# Tuning an antibody against TusD, swap by swap

The target is the sulfurtransferase TusD homolog from *Haemophilus influenzae*: MRYVIAVKSPIYGKQGAFLAYQFAESLIKKEHEISQIFFFQDGVSNGNALVYPANDEVNLQKHWQMFSITYNVPLHLCVAASQRRGVVDNLTTPTTAHYNLAEGFTIAGLGEFIAASLNADRVITL

The starting binder is an antibody Fv: VH: QVQLVQSGAEVKKPGASVKVSCKAFGYTFTDYNIHWVRQAPGQGLEWVGWINPDVGYKRYAQKFQGRVTMTRDTSISTAYMELSRLRSDDTAVYYCARTNLLPGFALDSWGQGTMVTVSS VL: DIQMTQSPSSVSASVGDRVTIACQASQYISNYLNWYQQRPGKAPQLLIYKASSLQSGVPSRFSGSGSGTDFTLTINSLQPEDFATYYCQQSYGVHYTFGGGTKLEIK

In silico complex, binder last:
Amino acid sequence: MRYVIAVKSPIYGKQGAFLAYQFAESLIKKEHEISQIFFFQDGVSNGNALVYPANDEVNLQKHWQMFSITYNVPLHLCVAASQRRGVVDNLTTPTTAHYNLAEGFTIAGLGEFIAASLNADRVITL
Amino acid sequence: QVQLVQSGAEVKKPGASVKVSCKAFGYTFTDYNIHWVRQAPGQGLEWVGWINPDVGYKRYAQKFQGRVTMTRDTSISTAYMELSRLRSDDTAVYYCARTNLLPGFALDSWGQGTMVTVSS
Amino acid sequence: DIQMTQSPSSVSASVGDRVTIACQASQYISNYLNWYQQRPGKAPQLLIYKASSLQSGVPSRFSGSGSGTDFTLTINSLQPEDFATYYCQQSYGVHYTFGGGTKLEIK
């Protein structure tokens, strides 16, 4: 089956994003397809390069990046949630701007998520 | 500097098999997927499949299912593509290429190509 | 599989010209569309990834646009080294596919 996974949990400090990652791995092991992982609300912190794990936490961002490359699964951050939470993707403006979007992640609009969801068999949140 | 170096040209008869190698230099081999793409003389590019060198996960184009096997040896940073039951229309240059970490899963580094000629 | 249709199949142009190459997907691919340049006798080289992002070292005269199903590569002010074959490639599906190629020839 083809899935879209939506993640609203922050990368660290709660277990929701790690559980979403484990669920994504289980889908691949059962030979399902994942067309994208969509991070929204507090979930956009999963793509913030300036957020670091505590010493006793796994580096979940690296796990997402390796998962994405290994299984060819896009990692999309909601544009509105990213703007509200200070996740910035590039230096396209004439002024010098700081950016903190982690490598391998893309800021995308809700329309991209809806299009992927309409072409999926299942949409799972969290 | 990232470099992919492929094995030399091969001449095969119909029905035989060929195994092309692709050795990686200048990066951590297990961190990036390796794709195989072929090009028949005077023709366009055709995707054959890819392998993840770390866990060995693979995807093949439908056209090659049952005839292609992709493997790797992480101890020598080398990927392999084996194509069996060769036909004359398998005559092509076979490229290996690496996926980058950039969004879009683009093929940012390519081997020099390996000519495989299938003739009776 | 997702079919990629490139047009035109060939184009003749002069140094300094502006050339536009089209690529159309048979279904929605978001902006997961890459462009490659291949000079005769050479391996392909990445020009543009994710529809519009220039690969490191690629001259700014190259640009890409589009999303969904319709994509365009534009070359402003052609240089002699730009005469080559150009391929689009989608990376949205589980199986990648290339367009048929566009050969850019000197007029």

The site centers on target residues Ser68 to Pro74, where a helix runs into a loop, and extends to His76, Thr106, Glu33 and Glu112. Antibody residues are labeled VH or VL and numbered sequentially along each chain. All structures and binding effects here are computed predictions, with no experimental measurements behind them.

## VH W50Q/F105Y

VH Trp50 rests against target Thr70 and Tyr71, while VH Phe105 covers target Asn72, Val73 and Pro74. Swapping them for glutamine and tyrosine is predicted to weaken binding. The glutamine hydrogen-bonds to target Asn72, but the antibody shifts and the tyrosine moves to target Ile69. Disrupted aromatic packing probably outweighs the new bond.

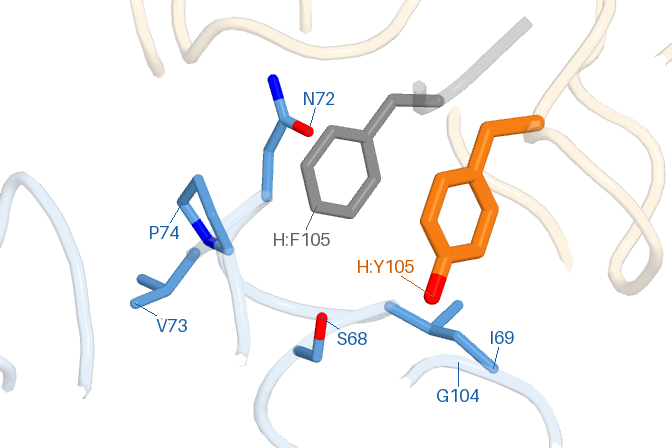
VH F105Y near target Ile69, Asn72 and Pro74, with the old side chain gray, the new one orange and target residues blue. Only one of the repeated predictions is pictured each time, with dashes for its possible hydrogen bonds; a bond that most other predictions lack is treated as absent in the text.

## VH W50R/F105N

The same rings, spanning target Thr70 to Pro74, become arginine and asparagine. Predicted affinity is lower than for the starting design. No reliable binding arrangement emerges, so lost hydrophobic packing is only a plausible explanation.

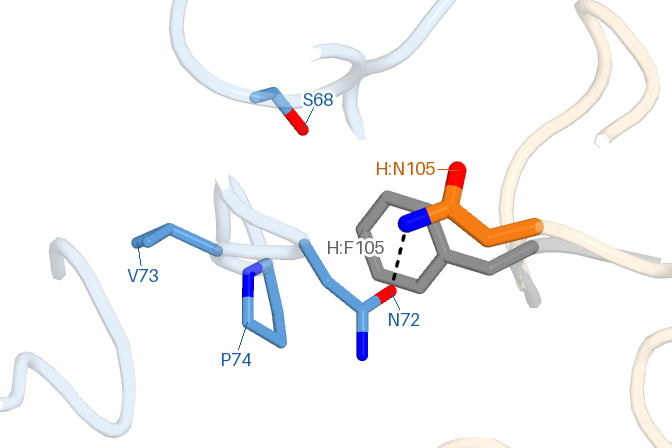
VH F105N beside target Ser68, Asn72, Val73 and Pro74.

## VH R59K and VL Y32R

VH Arg59 has no consistent target partner, whereas VL Tyr32 touches target Pro74 and hydrogen-bonds to His76. With lysine and arginine in their places, predicted affinity is about the same. VH Lys59 forms a salt bridge with target Glu33, while VL Arg32 keeps Pro74 but loses His76. Gain and loss may cancel.

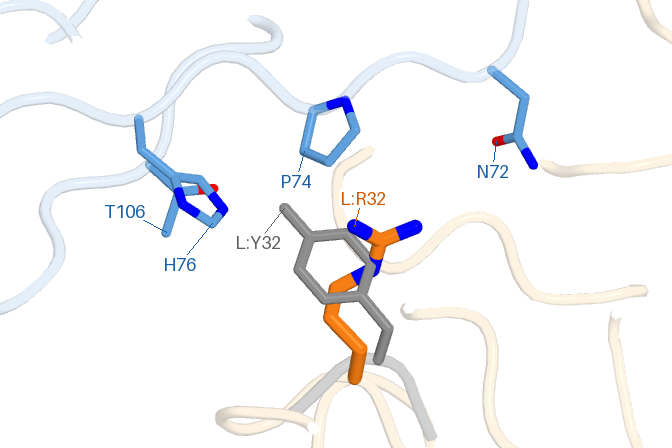
VL Y32R with target Asn72, Pro74, His76 and Thr106.

## VH L101V and VL S53T

This variant shortens VH Leu101, which touches target Ile69 and Glu103, and adds a methyl group to the unengaged VL Ser53. Predicted affinity hardly moves. Valine still reaches Ile69, suggesting that a smaller hydrophobic side chain suffices.

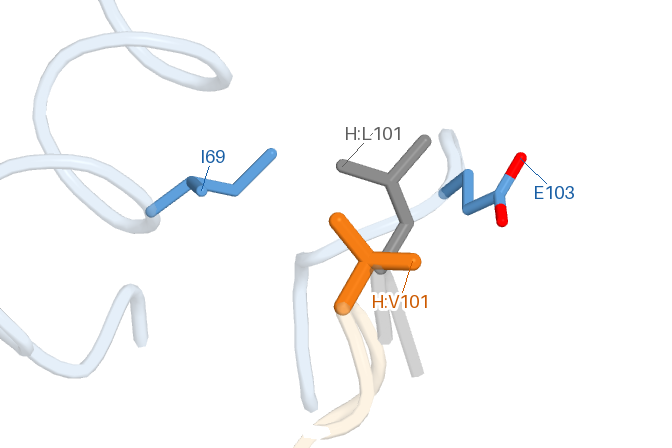
VH L101V beside target Ile69 and Glu103.

## VH L101Y/L102Y

Tyrosines replace VH Leu101, against target Ile69 and Glu103, and VH Leu102, which grazes Glu103. The pair is predicted to weaken binding. The antibody's placement becomes uncertain, perhaps because adjacent bulky rings crowd this CDR-H3 loop.

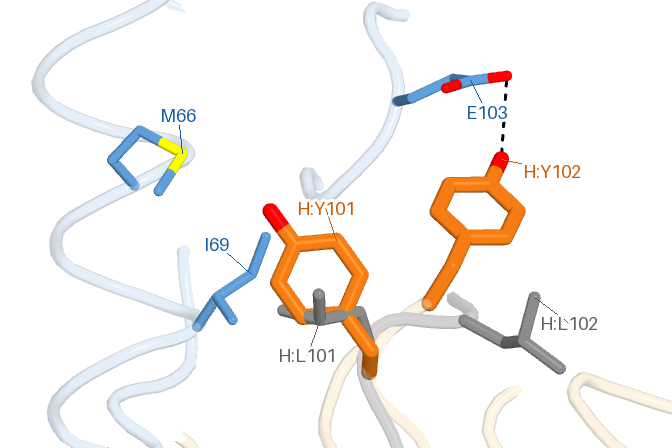
VH L101Y/L102Y near target Met66, Ile69 and Glu103, with the old binder overlaid on the new pose.

## VH L102Q

VH Leu102, just brushing target Glu103, becomes glutamine. Predicted affinity is higher, making this the best design so far. The contact remains marginal and does not explain the gain, though a polar amide may suit the acidic neighbor and surrounding water better than leucine.

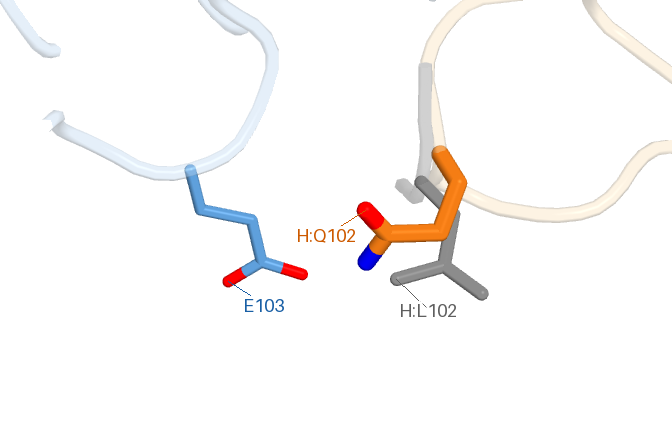
VH L102Q beside target Glu103.

## VH W50Q and VL Y28T

With VH Gln102 carried forward, VH Trp50 lies across target Thr70 to Asn72, and VL Tyr28 against target Glu112 and Ala115. Swapping in glutamine and threonine leaves predicted affinity essentially unchanged, and neither is kept.

Packing shrinks, but polar contacts may compensate: VH Gln50, Arg59 and Gln102 engage target Asn72, Glu33 and Glu103, respectively. This hints that VH F105Y was the costlier half of the earlier W50Q pairing.

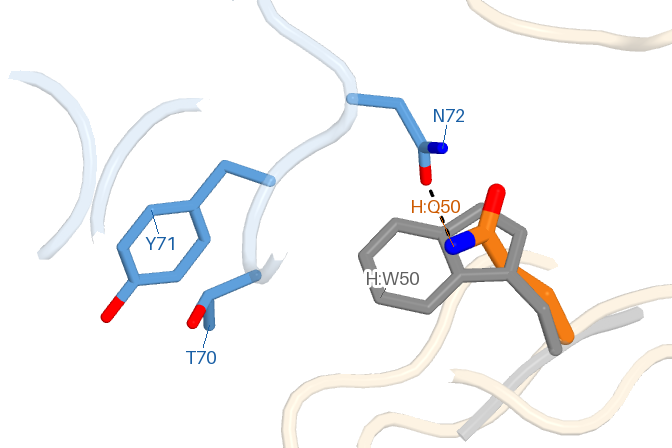
VH W50Q with target Thr70, Tyr71 and Asn72.

## VH N100D and VL Q55Y

Neither VH Asn100 nor VL Gln55 consistently touches the target. With aspartate and tyrosine there, predicted affinity is lower. VH Asp100 now meets target Ile69, while VL Tyr55 stays unengaged. A charge against a hydrophobic side chain may be costly, although either swap could be responsible.

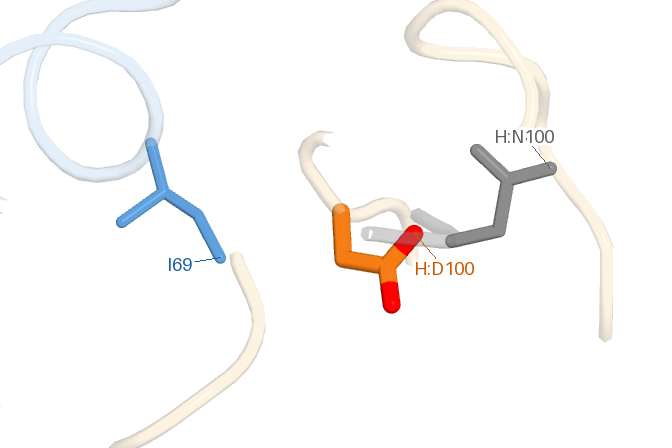
VH N100D beside target Ile69.

## VH P103G and VL V94S

VH Pro103, against target Gly104, becomes glycine, and VL Val94, against target Glu33, becomes serine. Predicted affinity stays level, so the pair is set aside. Serine hydrogen-bonds to Glu33, while glycine loses the proline's contact. A more flexible loop might offset the new bond.

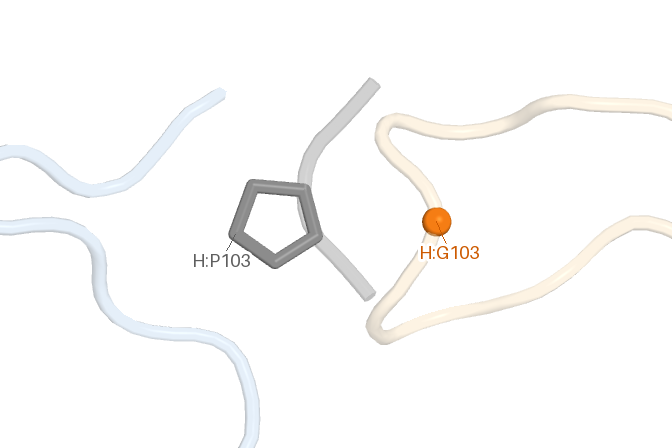
VH P103G, with the old binder overlaid on the new pose and no target residue close enough to draw.

## VH F105L and VL V94H

Leucine replaces VH Phe105, which covers target Ser68 and Asn72 to Pro74, and histidine replaces VL Val94 beside target Glu33. These swaps are predicted to weaken binding. Histidine maintains the Glu33 contact, but leucine only skims Asn72 and the antibody shifts. Losing the broad phenyl ring is the likelier cause.

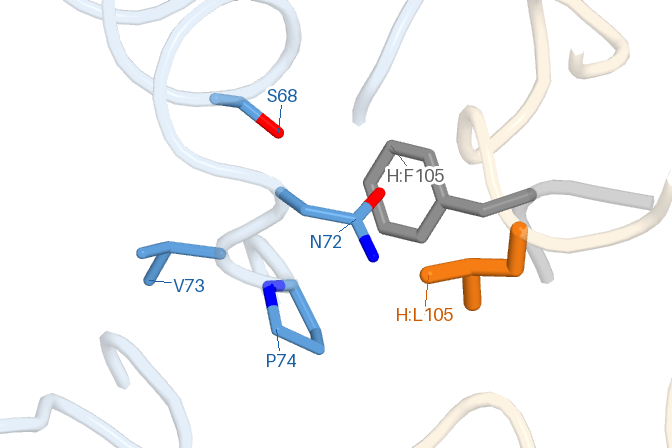
VH F105L with target Ser68, Asn72, Val73 and Pro74.

## VH Y32H/D54H

VH Tyr32 and Asp54, both without lasting target contacts, become histidines. The pair is predicted to strengthen binding and joins the best design so far. Neither histidine steadily engages the target, so direct contacts offer no explanation. Removing a negative charge or altering loop shape could contribute.

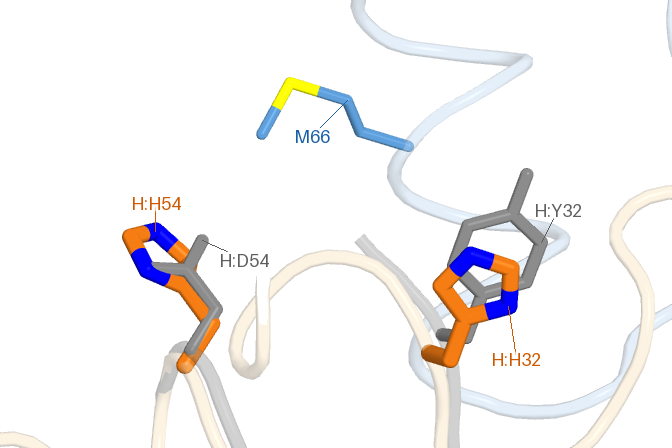
VH Y32H/D54H with target Met66.

## VH N33S and VL G93K

VH Asn33 hydrogen-bonds to the backbone of target Ile69, and VL Gly93 lightly touches target Asn72. With serine and lysine substituted, predicted affinity is lower. Serine loses the bond, probably for lack of reach, while lysine sits against the similarly charged target Arg2. Either could hurt.

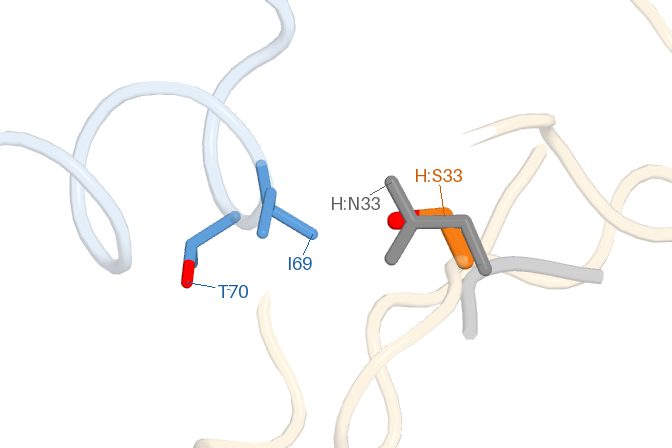
VH N33S beside target Ile69 and Thr70.

## VH P53F and VL S91G

VH Pro53 and VL Ser91, neither a regular target contact, become phenylalanine and glycine. Predicted affinity is similar, and the best design so far stands. The ring finds no target partner and glycine merely brushes target Asn72, while contact changes elsewhere may balance out.

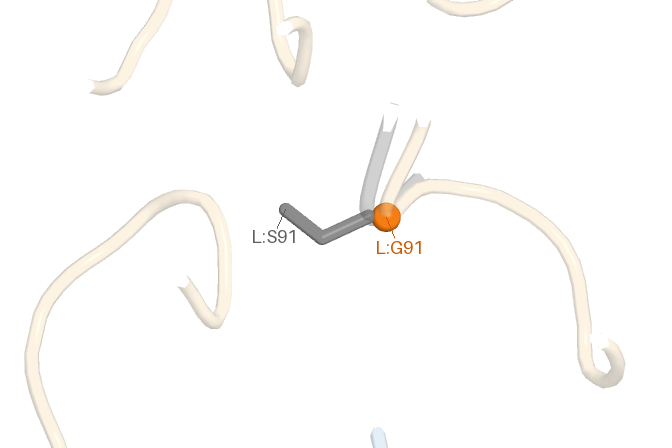
VL S91G, with no target residue close enough to draw.

## VL V94S/H95K

VL Val94, against target Glu33, becomes serine, and the unengaged VL His95 becomes lysine. Predicted affinity is higher, and both swaps carry forward. Serine hydrogen-bonds to Glu33, VL Tyr92 gains contact with target Ser35, and lysine has no steady partner.

A hydroxyl plausibly suits a carboxylate better than valine does. Yet the same bond brought no net gain alongside VH P103G, so credit belongs to the pair.

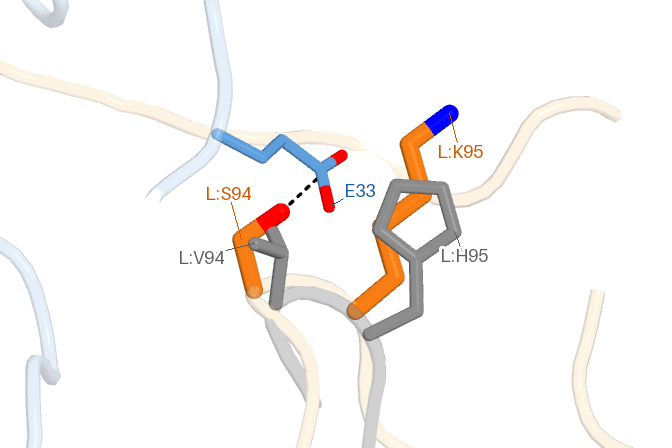
VL V94S/H95K near target Glu33.

## VH P103H and VL Y32L

Histidine replaces VH Pro103 at target Gly104, and leucine replaces VL Tyr32 at target Pro74 and His76. Together they are predicted to weaken binding. The histidine makes no lasting contact. Leucine retains Pro74 but gives up both packing and a hydrogen bond with His76, a plausible source of the loss.

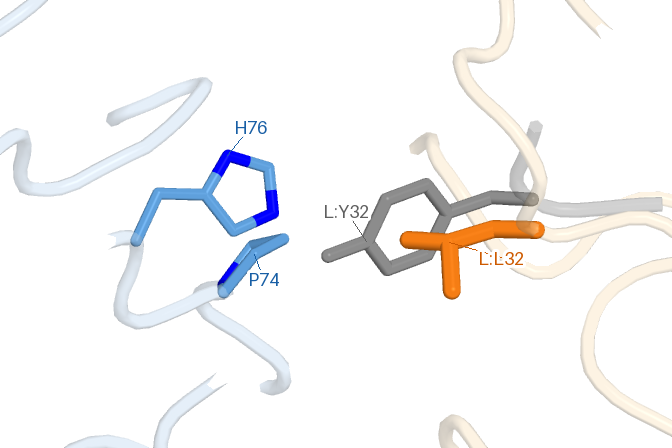
VL Y32L beside target Pro74 and His76.

## VH P103H

Here only VH Pro103, against target Gly104, becomes histidine. Predicted affinity is about unchanged, and the swap is not kept. Histidine again lacks a partner, but VH Leu101 picks up Gly104, perhaps compensating. This points to VL Y32L as the liability in the preceding variant.

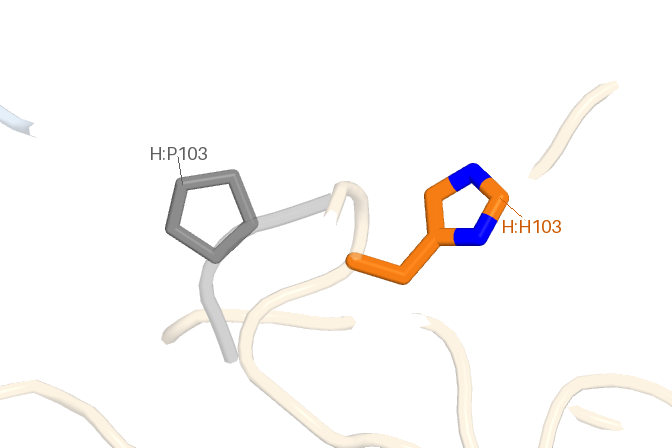
VH P103H, with the old binder overlaid on the new pose and no target residue near enough to show.

## What this target wants

The best design overall combines VH Y32H/D54H/L102Q with VL V94S/H95K: VH: QVQLVQSGAEVKKPGASVKVSCKAFGYTFTDHNIHWVRQAPGQGLEWVGWINPHVGYKRYAQKFQGRVTMTRDTSISTAYMELSRLRSDDTAVYYCARTNLQPGFALDSWGQGTMVTVSS VL: DIQMTQSPSSVSASVGDRVTIACQASQYISNYLNWYQQRPGKAPQLLIYKASSLQSGVPSRFSGSGSGTDFTLTINSLQPEDFATYYCQQSYGSKYTFGGGTKLEIK

Its predicted affinity is far higher than the starting design's, and its interface is modeled with confidence.

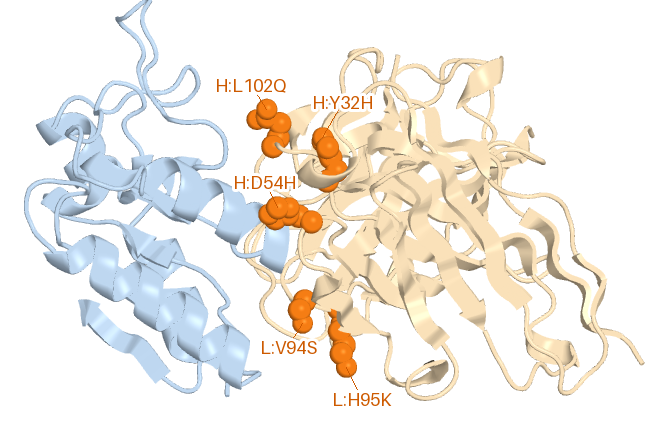
The final complex, with the target pale blue, the binder pale orange and changed side chains as orange spheres.

The predictions favor an aromatic core over target Ser68 to His76, especially VH Phe105 and VL Tyr32, supported by VH Trp50 and Tyr57. Every variant replacing VH Phe105 fares worse, though none changes it alone. VH Trp50 and VL Tyr32 are replaced without net cost only when new polar contacts appear.

Around that core, the favored design supplies hydrogen bonds: VH Asn33 to the target Ile69 backbone, VL Ser94 to target Glu33, VL Tyr28 and Ser30 to target Glu112, and VL Lys50 to target Thr106. A modest hydrophobic side chain suits VH position 101, and glutamine suits 102. The predicted gains come from the interface's edges, including the paired VH histidines.

The predictions argue, with the caution due to paired swaps, against tyrosines at both VH 101 and 102, a negative charge against target Ile69, and a positive charge beside target Arg2.